Biochemist: The target is a DNA-entry nuclease from Paenibacillus dendritiformis, possibly just one domain of it, and the binder is an antibody Fv.

Target: MEQPIEYDSTGMMKYHPDYHPKRGEAYTDEELCYLAKFYKFDGKESISLALDRPGSSVQKRYIQLAKSGLLEHYRKLDFYI

Starting heavy (HC) and light (LC) chains: VH: EVQLVESGGGLVQPGGSLRLSCAASEFLSDKNFMSWVRQAPGKGLEWVSVIKHDGDTRYADSVKGRFTISRDSSKNTLYLQMNSLRAEDTAVYYCARYESLGYFDYWGQGTLVTVSS VL: DIQMTQPPSPLFASVGDRVTITCRASQSVGSFLAWYQQKPGKAPKLLIYKASTLQSGVPSRFSGSGSETEFTLTISSLQPDDFATYYCQQGRSRTLTFGQGTKVEIK

Computed backbone of the complex, before any changes:
Amino acid sequence: MEQPIEYDSTGMMKYHPDYHPKRGEAYTDEELCYLAKFYKFDGKESISLALDRPGSSVQKRYIQLAKSGLLEHYRKLDFYI
Amino acid sequence: EVQLVESGGGLVQPGGSLRLSCAASEFLSDKNFMSWVRQAPGKGLEWVSVIKHDGDTRYADSVKGRFTISRDSSKNTLYLQMNSLRAEDTAVYYCARYESLGYFDYWGQGTLVTVSS
Amino acid sequence: DIQMTQPPSPLFASVGDRVTITCRASQSVGSFLAWYQQKPGKAPKLLIYKASTLQSGVPSRFSGSGSETEFTLTISSLQPDDFATYYCQQGRSRTLTFGQGTKVEIK
């Protein structure tokens, strides 16, 4: 790991290529399912590490799903417990 | 460190019932996923059931309709009610904590259930 | 259900050997793959999660690699404590499944 880990003022890890290799890639239905099922309980840092995406990205996507009324749709998909 | 201790195993005839308990050494108030995993003598591991932090449950097809997972947070205890037992249910039953990243990080030492006529 | 396939038991090895155990999934599990070690009469012990992340307290001679359908557990230099049965397990589907196990035995 060549790049130091940096944190913002809230203590959240900033973008780091070794921890967020999927930054900028479109979300798949599987990833949206994971996000919809677990974000509220696991929190953005855990979801960030689970999906290999920045915490700010997973947070924004979760809020988008909630505002669009899509959480229930993704929670019903046949992925994850 | 979480420690899990199962109890309630024993010998039971086919068609009988048995209730397993799993006591946790630490309070599980953060609504962890808790699971039962079994292992028939000389065989591999088989997932049985999970109860999620919101109380929702999942079961393996082999036990669906016969087994019920539940939890009593006031007693910090997980249960598995096993009804209509069959010889193929003979196994050591482990209680384990499941993490949403897809793994079991803490396991009890197991309790043996023998279903035999 | 996603079937997890491991090499047949036993896998014979000597202390000091590099040991590799493969695990193949019948369909993609992404990186939601864990490895466990189990010794006779004992509960399984988590070694690796998310395909390649070493669990706290597990010796660094253990490592995991792979993604999607093909995974490998590697023991870089087998120690006497490492003779055990190893299981892979997927966490990607609603039903969790384990491989049948691979027993590492002394040659």
């Amino acid at each position: 790991m060549e790049q130091p880990i940096e944190y913002d003022s809230t203590g959240m890890m900033k973008y780091h290529p070794d921890y967020h290799p999927k930054r900028g890639e479109a979300y798949t239905d599987e990833e949206l399912c994971y996000l919809a099922k677990f974000y509220k309980f696991d929190g953005k840092e855990s979801i960030s590490l689970a999906l290999d995406r920045p915490g700010s990205s997973v947070q924004k996507r979760y809020i988008q799903l909630a505002k669009s009324g899509l959480l229930e749709h993704y929670r019903k998909l046949d992925f994850y417990i | 460190e979480v420690q899990l201790v199962e109890s309630g195993g024993g010998l039971v005839q086919p068609g009988g019932s048995l209730r397993l308990s799993c006591a946790a050494s630490e309070f599980l108030s953060d609504k962890n996923f808790m699971s039962w995993v079994r292992q028939a003598p000389g065989k591999g591991l088989e997932w049985v059931s999970v109860i999620k932090h919101d109380g929702d449950t999942r079961y393996a097809d082999s036990v669906k309709g016969r087994f019920t997972i539940s939890r009593d947070s006031s007693k910090n205890t997980l249960y598995l009610q096993m009804n209509s037992l069959r010889a193929e249910d003979t196994a050591v039953y482990y209680c384990a904590r499941y993490e949403s990243l897809g793994y079991f990080d803490y396991w009890g030492q197991g309790t043996l259930v023998t279903v035999s006529s | 259900d996603i079937q997890m396939t491991q090499p047949p038991s036993p896998l014979f090895a000597s202390v000091g050997d590099r040991v590799t155990i493969t695990c193949r999934a019948s369909q993609s599990v992404g990186s939601f793959l864990a490895w466990y070690q189990q010794k006779p009469g004992k509960a399984p012990k988590l070694l690796i999660y998310k395909a390649s992340t070493l669990q706290s307290g597990v010796p660094s001679r253990f490592s995991g690699s792979g993604s999607e359908t093909e995974f490998t557990l590697t023991i870089s230099s087998l120690q006497p404590d490492d003779f055990a049965t190893y299981y892979c397990q997927q966490g990607r589907s609603r039903t969790l499944t384990f491989g049948q196990g691979t027993k590492v035995e002394i040659k």

Where is the site?

Structural biologist: It spans a helical surface, including Tyr34, Phe38, Asp42 and Ala50, the loop residue Asp52, and the tail ending at Ile81. Numbering is sequential along each chain. All structures and binding outcomes here are computed, not measured.

Biochemist: HC Tyr98 rests against target Ile81, while HC Glu99 makes no lasting contact. If we change Tyr98 to Leu and Glu99 to Gln, should we expect improvement?

Structural biologist: Yes, improvement is expected, and this becomes the working design. Leu98 still meets Ile81, and Gln99 stays free. HC Leu101 gains contact with target Tyr34, though HC Ser100 loses its backbone hydrogen bond there. An aliphatic partner may suit Ile81, but neither change is isolated.

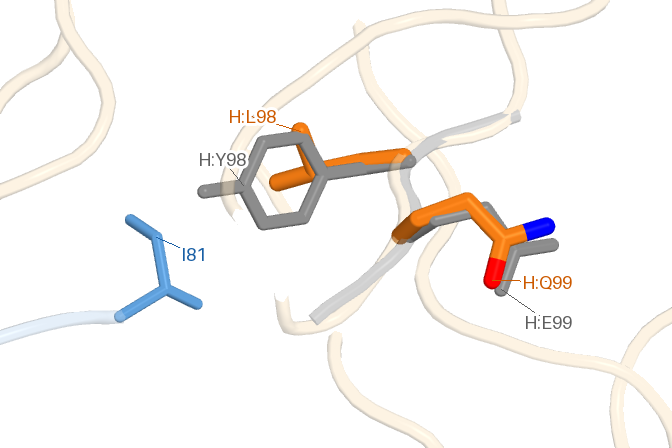
HC Tyr98 to Leu and Glu99 to Gln near target Ile81, with old side chains gray, new ones orange and target residues blue. Only one of the repeated predictions is pictured each time, with dashes for its possible hydrogen bonds; the text goes by what most predictions agree on, which may be fewer bonds.

Biochemist: LC Leu96 also touches Ile81. Is the Leu96 to Phe candidate predicted to bind better, worse or the same?

Structural biologist: Far worse. No reliable binding arrangement emerges. A rigid ring may fit less comfortably beside Ile81.

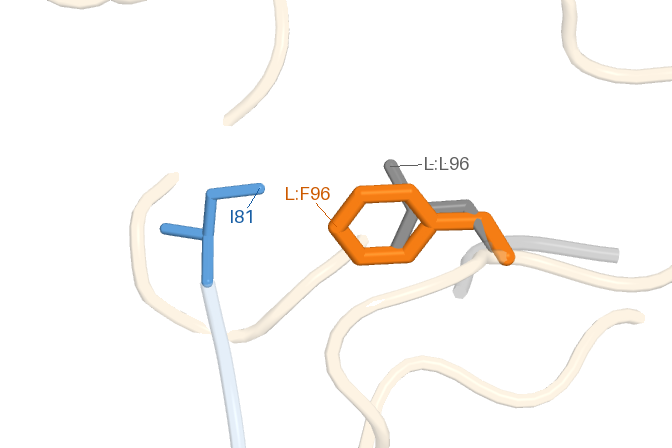
LC Leu96 to Phe beside target Ile81.

Biochemist: LC Gly91 only grazes target Tyr80. Is Gly91 to Pro a predicted improvement or a regression?

Structural biologist: A large regression. Proline also just brushes Tyr80, but HC Leu98 loses Ile81 and LC Phe32 loses target Tyr34. The loop may need glycine's flexibility or small size.

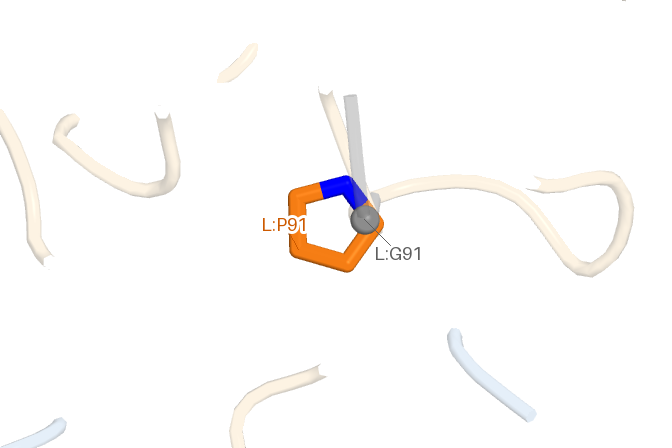
LC Gly91 to Pro, with no target residue close enough to draw.

Biochemist: HC Leu101 lies against target Tyr34 and Ala50. Does Leu101 to Met improve modelled binding, or is it a liability?

Structural biologist: It improves it, so we carry it forward. Met101 keeps Ala50 but not Tyr34, so the contacts don't explain the gain. Perhaps the unbranched chain settles more easily.

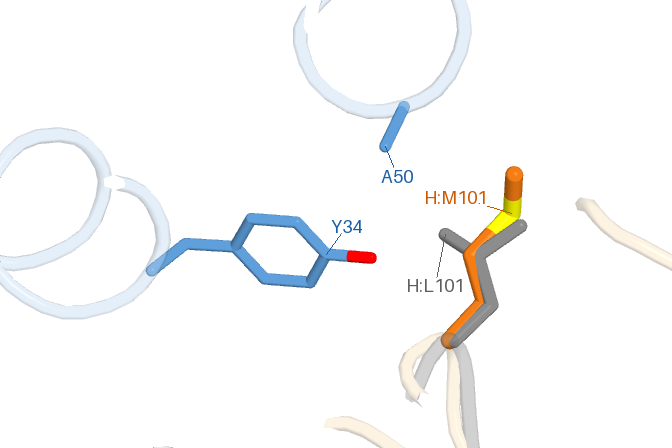
HC Leu101 to Met with target Tyr34 and Ala50.

Biochemist: HC His53 contacts target Phe41, and LC Gly91 skims Tyr80. Is predicted binding lost with His53 to Tyr plus Gly91 to Thr?

Structural biologist: Yes, it declines. Both keep their partners and HC Met101 reaches Tyr34, but HC Lys52 stops nestling against Ile81, and LC Lys50 against Ala50. Added bulk may unsettle these neighbours, though either change could be responsible.

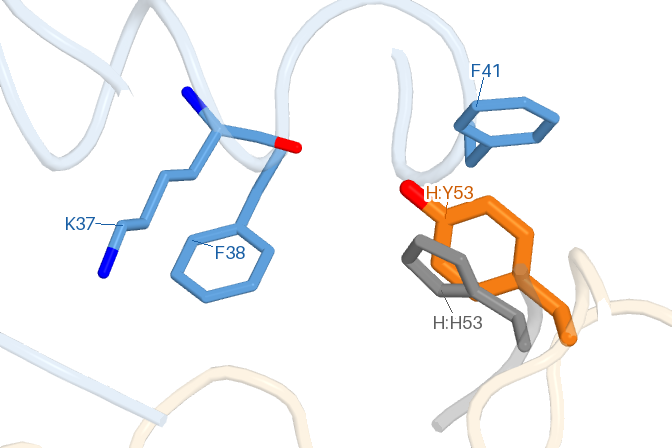
HC His53 to Tyr with target Lys37, Phe38 and Phe41.

Biochemist: On HC, Phe33 touches target Phe38 and Ile81, Arg58 sits near the like-charged target Lys37, and Met101 covers Ala50. Should we expect improvement from Phe33 to Asp, Arg58 to Tyr and Met101 to Ser?

Structural biologist: No, expect a steep decline, with no trustworthy pose. Putting polar groups on hydrophobic patches probably outweighs any relief of charge repulsion.

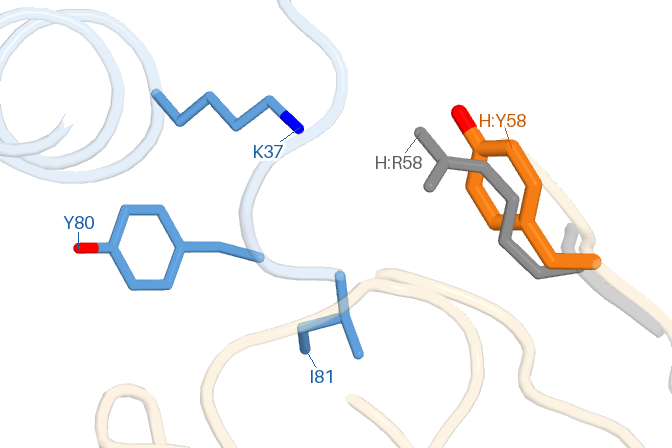
HC Arg58 to Tyr, laid onto the earlier design's pose, with target Lys37, Tyr80 and Ile81.

Biochemist: LC Arg94 forms a salt bridge with target Asp78. How does Arg94 to Met compare in the predictions?

Structural biologist: About the same, so Arg94 stays. Methionine lies against Asp78 and Phe79. The salt bridge seems dispensable, perhaps because nonpolar contact compensates.

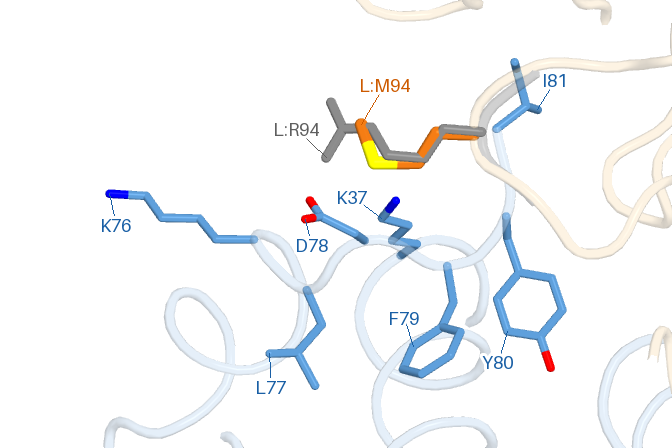
LC Arg94 to Met with target Lys37 and the Lys76 to Ile81 stretch.

Biochemist: HC Met101 and LC Lys50 both touch Ala50. Lys50 also hydrogen-bonds to the backbone of target Leu49 and Ala50 and pairs with Asp52. Is Met101 to Tyr with Lys50 to Trp a predicted improvement or a regression?

Structural biologist: A severe regression. The binder shifts, neither ring finds a stable partner, and HC Phe33 loses Phe38. The rings may be too bulky, and tryptophan cannot replace lysine's charge.

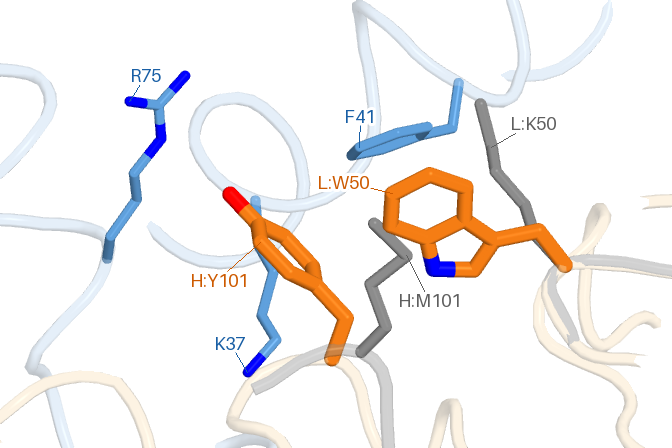
LC Lys50 to Trp and HC Met101 to Tyr, with the old binder laid onto the new pose, and target Lys37, Phe41 and Arg75.

Biochemist: On HC, Phe33 meets Phe38 and Ile81, His53 meets Phe41, and Ser100 touches Phe38 and hydrogen-bonds to target Asp42. Do Phe33 to Ser, His53 to Leu and Ser100 to Pro help modelled binding, or are they a liability?

Structural biologist: Together, a major liability, with no dependable complex. Losing the rings and the hydroxyl, or stiffening the loop, could each contribute.

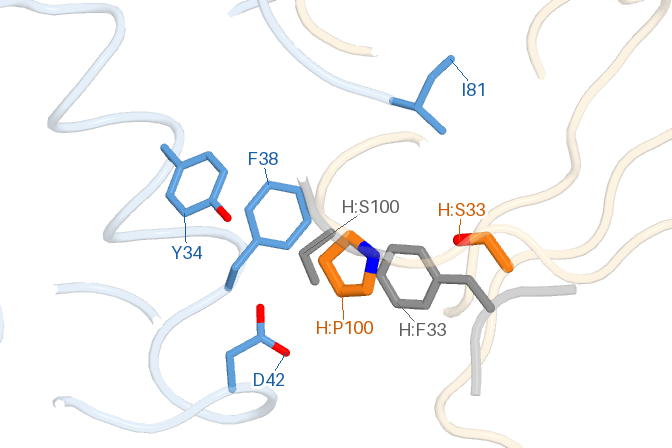
HC Ser100 to Pro and Phe33 to Ser with target Tyr34, Phe38, Asp42 and Ile81.

Biochemist: LC Arg92 forms a salt bridge with target Glu30, touches Phe79 and hydrogen-bonds backbone to backbone with Tyr80. Is predicted binding lost with Arg92 to Tyr?

Structural biologist: No, it's preserved, though we keep Arg92. Tyrosine retains the backbone bond, hydrogen-bonds to Glu30 and lies along Glu30, Phe79 and Tyr80, apparently making up for the charge.

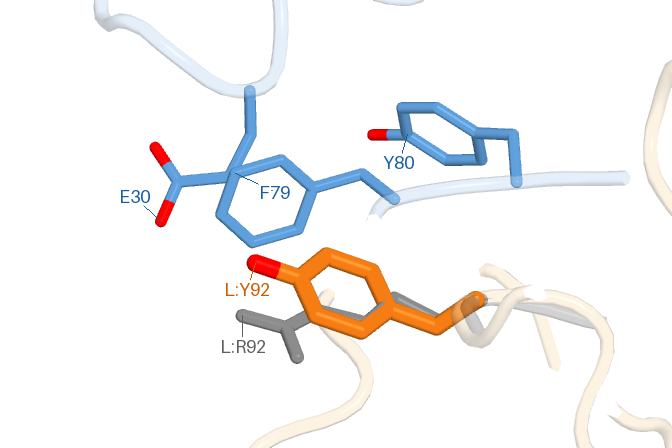
LC Arg92 to Tyr with target Glu30, Phe79 and Tyr80.

Biochemist: HC Lys52, near target Lys37, hydrogen-bonds to the Ile81 backbone, and both it and LC Leu96 press against Ile81. Should we expect improvement from Lys52 to Arg with Leu96 to Phe?

Structural biologist: No, expect a sharp decline. Both still touch Ile81, but the hydrogen bond disappears. Phe96 already fares badly alone, so arginine's share is unclear.

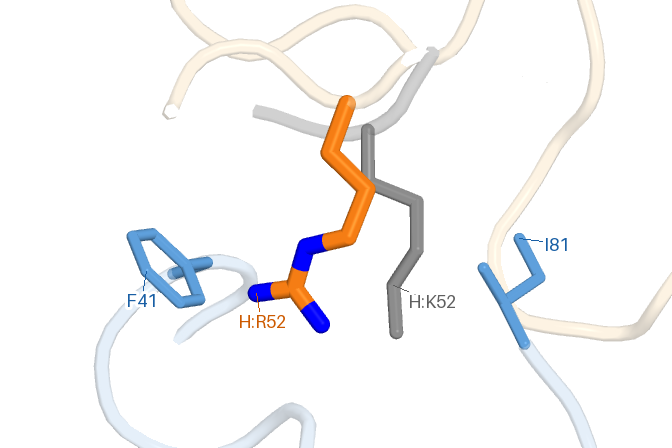
HC Lys52 to Arg with target Phe41 and Ile81.

Biochemist: HC Arg58 neighbours Lys37, HC Ser100 engages Phe38 and Asp42, and LC Lys50 holds Leu49, Ala50 and Asp52. With Arg58 to Lys, Ser100 to Thr and Lys50 to Val, is predicted binding better, worse or the same?

Structural biologist: Much worse. Thr100 keeps the Asp42 hydrogen bond, while Lys58 and Val50 make no lasting contact. Losing the Lys50 network is the likeliest cause, though it isn't isolated.

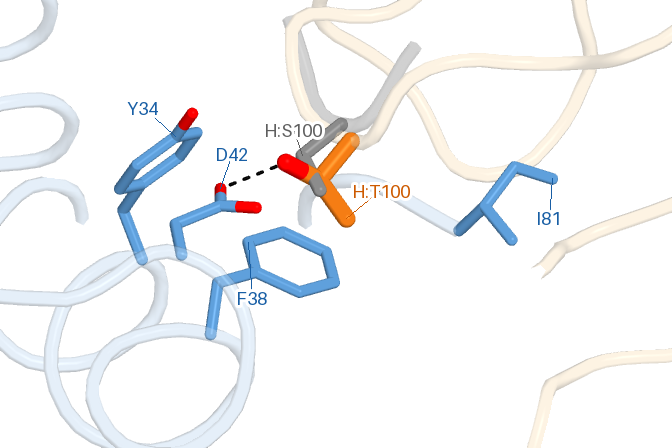
HC Ser100 to Thr with target Tyr34, Phe38, Asp42 and Ile81.

Biochemist: What about HC Ser100 to Ala alone, given serine's contacts with Phe38 and Asp42? A predicted improvement or a regression?

Structural biologist: A regression. Alanine keeps Phe38 but cannot hydrogen-bond to Asp42. HC Arg58 gains a bond to the Ile81 backbone, yet that seems not to repay the missing hydroxyl.

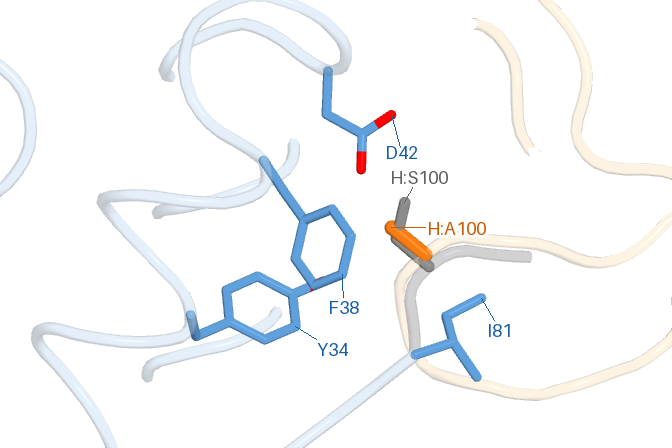
HC Ser100 to Ala with target Tyr34, Phe38, Asp42 and Ile81.

Biochemist: LC Ser93 lightly brushes Tyr80 and Ile81, and LC Lys50 bonds to Leu49, Ala50 and Asp52. Do Lys50 to Ala and Ser93 to Ala improve modelled binding, or are they a liability?

Structural biologist: A serious liability. Ala93 remains peripheral, and the shortened position 50 loses its hold. Every candidate lacking this lysine falls sharply, suggesting it is an anchor, although each carries other changes.

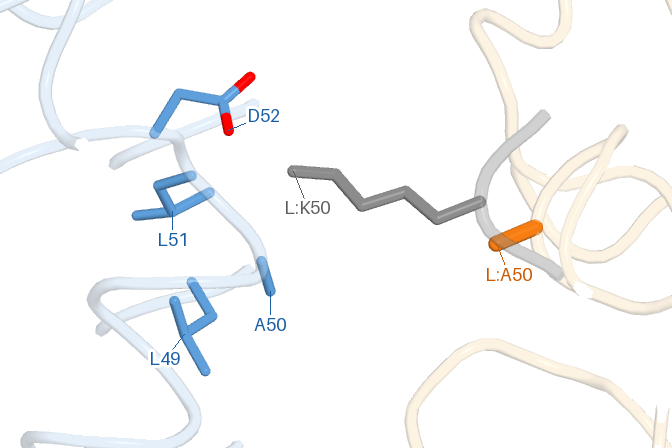
LC Lys50 to Ala with target Leu49, Ala50, Leu51 and Asp52.

Biochemist: HC Val50 has no consistent contact in the working design, HC Leu98 touches Ile81, and LC Arg94 pairs with Asp78. Is predicted binding lost with Val50 to Leu, Leu98 to Ile and Arg94 to Met?

Structural biologist: No, it's gained, and we keep all three. Leu50 reaches Ile81 alongside Ile98, Met94 rests on Asp78, and HC Arg58 hydrogen-bonds to the Ile81 backbone. Met94 alone is neutral, so a snugger enclosure of Ile81 is a plausible explanation.

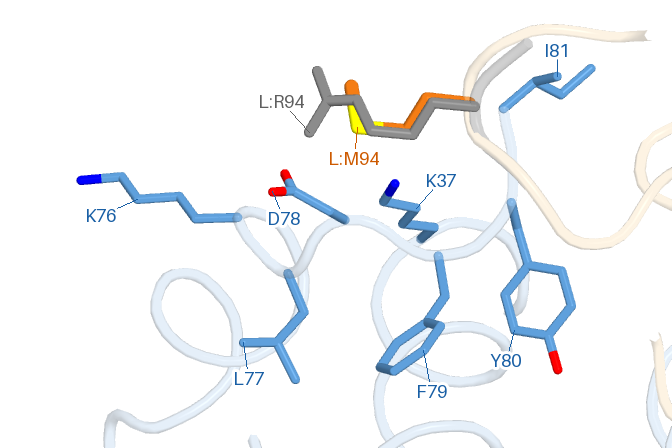
LC Arg94 to Met with target Lys37 and the Lys76 to Ile81 stretch.

Biochemist: Which design is best overall?

Structural biologist: That one, with HC Leu50, Ile98, Gln99 and Met101, and LC Met94. Its interface is confidently modelled, and it is predicted to bind far better than the start.

Final design: VH: EVQLVESGGGLVQPGGSLRLSCAASEFLSDKNFMSWVRQAPGKGLEWVSLIKHDGDTRYADSVKGRFTISRDSSKNTLYLQMNSLRAEDTAVYYCARIQSMGYFDYWGQGTLVTVSS VL: DIQMTQPPSPLFASVGDRVTITCRASQSVGSFLAWYQQKPGKAPKLLIYKASTLQSGVPSRFSGSGSETEFTLTISSLQPDDFATYYCQQGRSMTLTFGQGTKVEIK

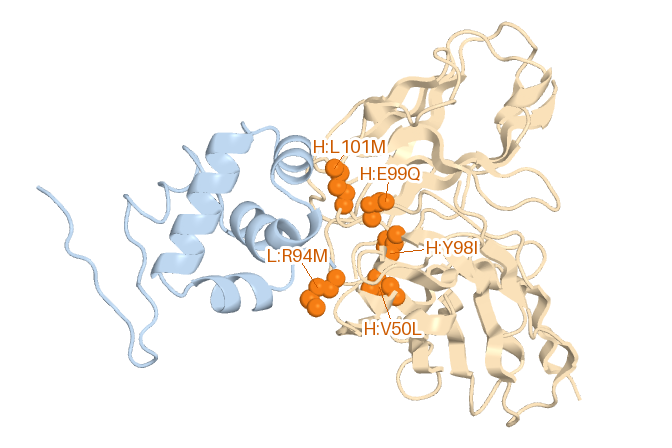
The whole final complex, target pale blue and binder pale orange, with side chains that differ from the start as orange spheres.

Biochemist: So what does this target want?

Structural biologist: The predictions favor a hydrophobic pocket around target Ile81, built from HC Phe33, aliphatic HC Leu50 and Ile98, and LC Leu96, with HC Lys52 and Arg58 bonding to its backbone. Along the helical surface, they favor a hydroxyl at HC 100 for Asp42, methionine at HC 101 over Ala50, and lysine at LC 50 for Asp52 and the nearby backbone. LC 92 tolerates tyrosine and LC 94 methionine, so those salt bridges look optional. Avoid phenylalanine at LC 96 and proline in place of LC Gly91, and be wary of removing LC Lys50 or making HC 33 small and polar.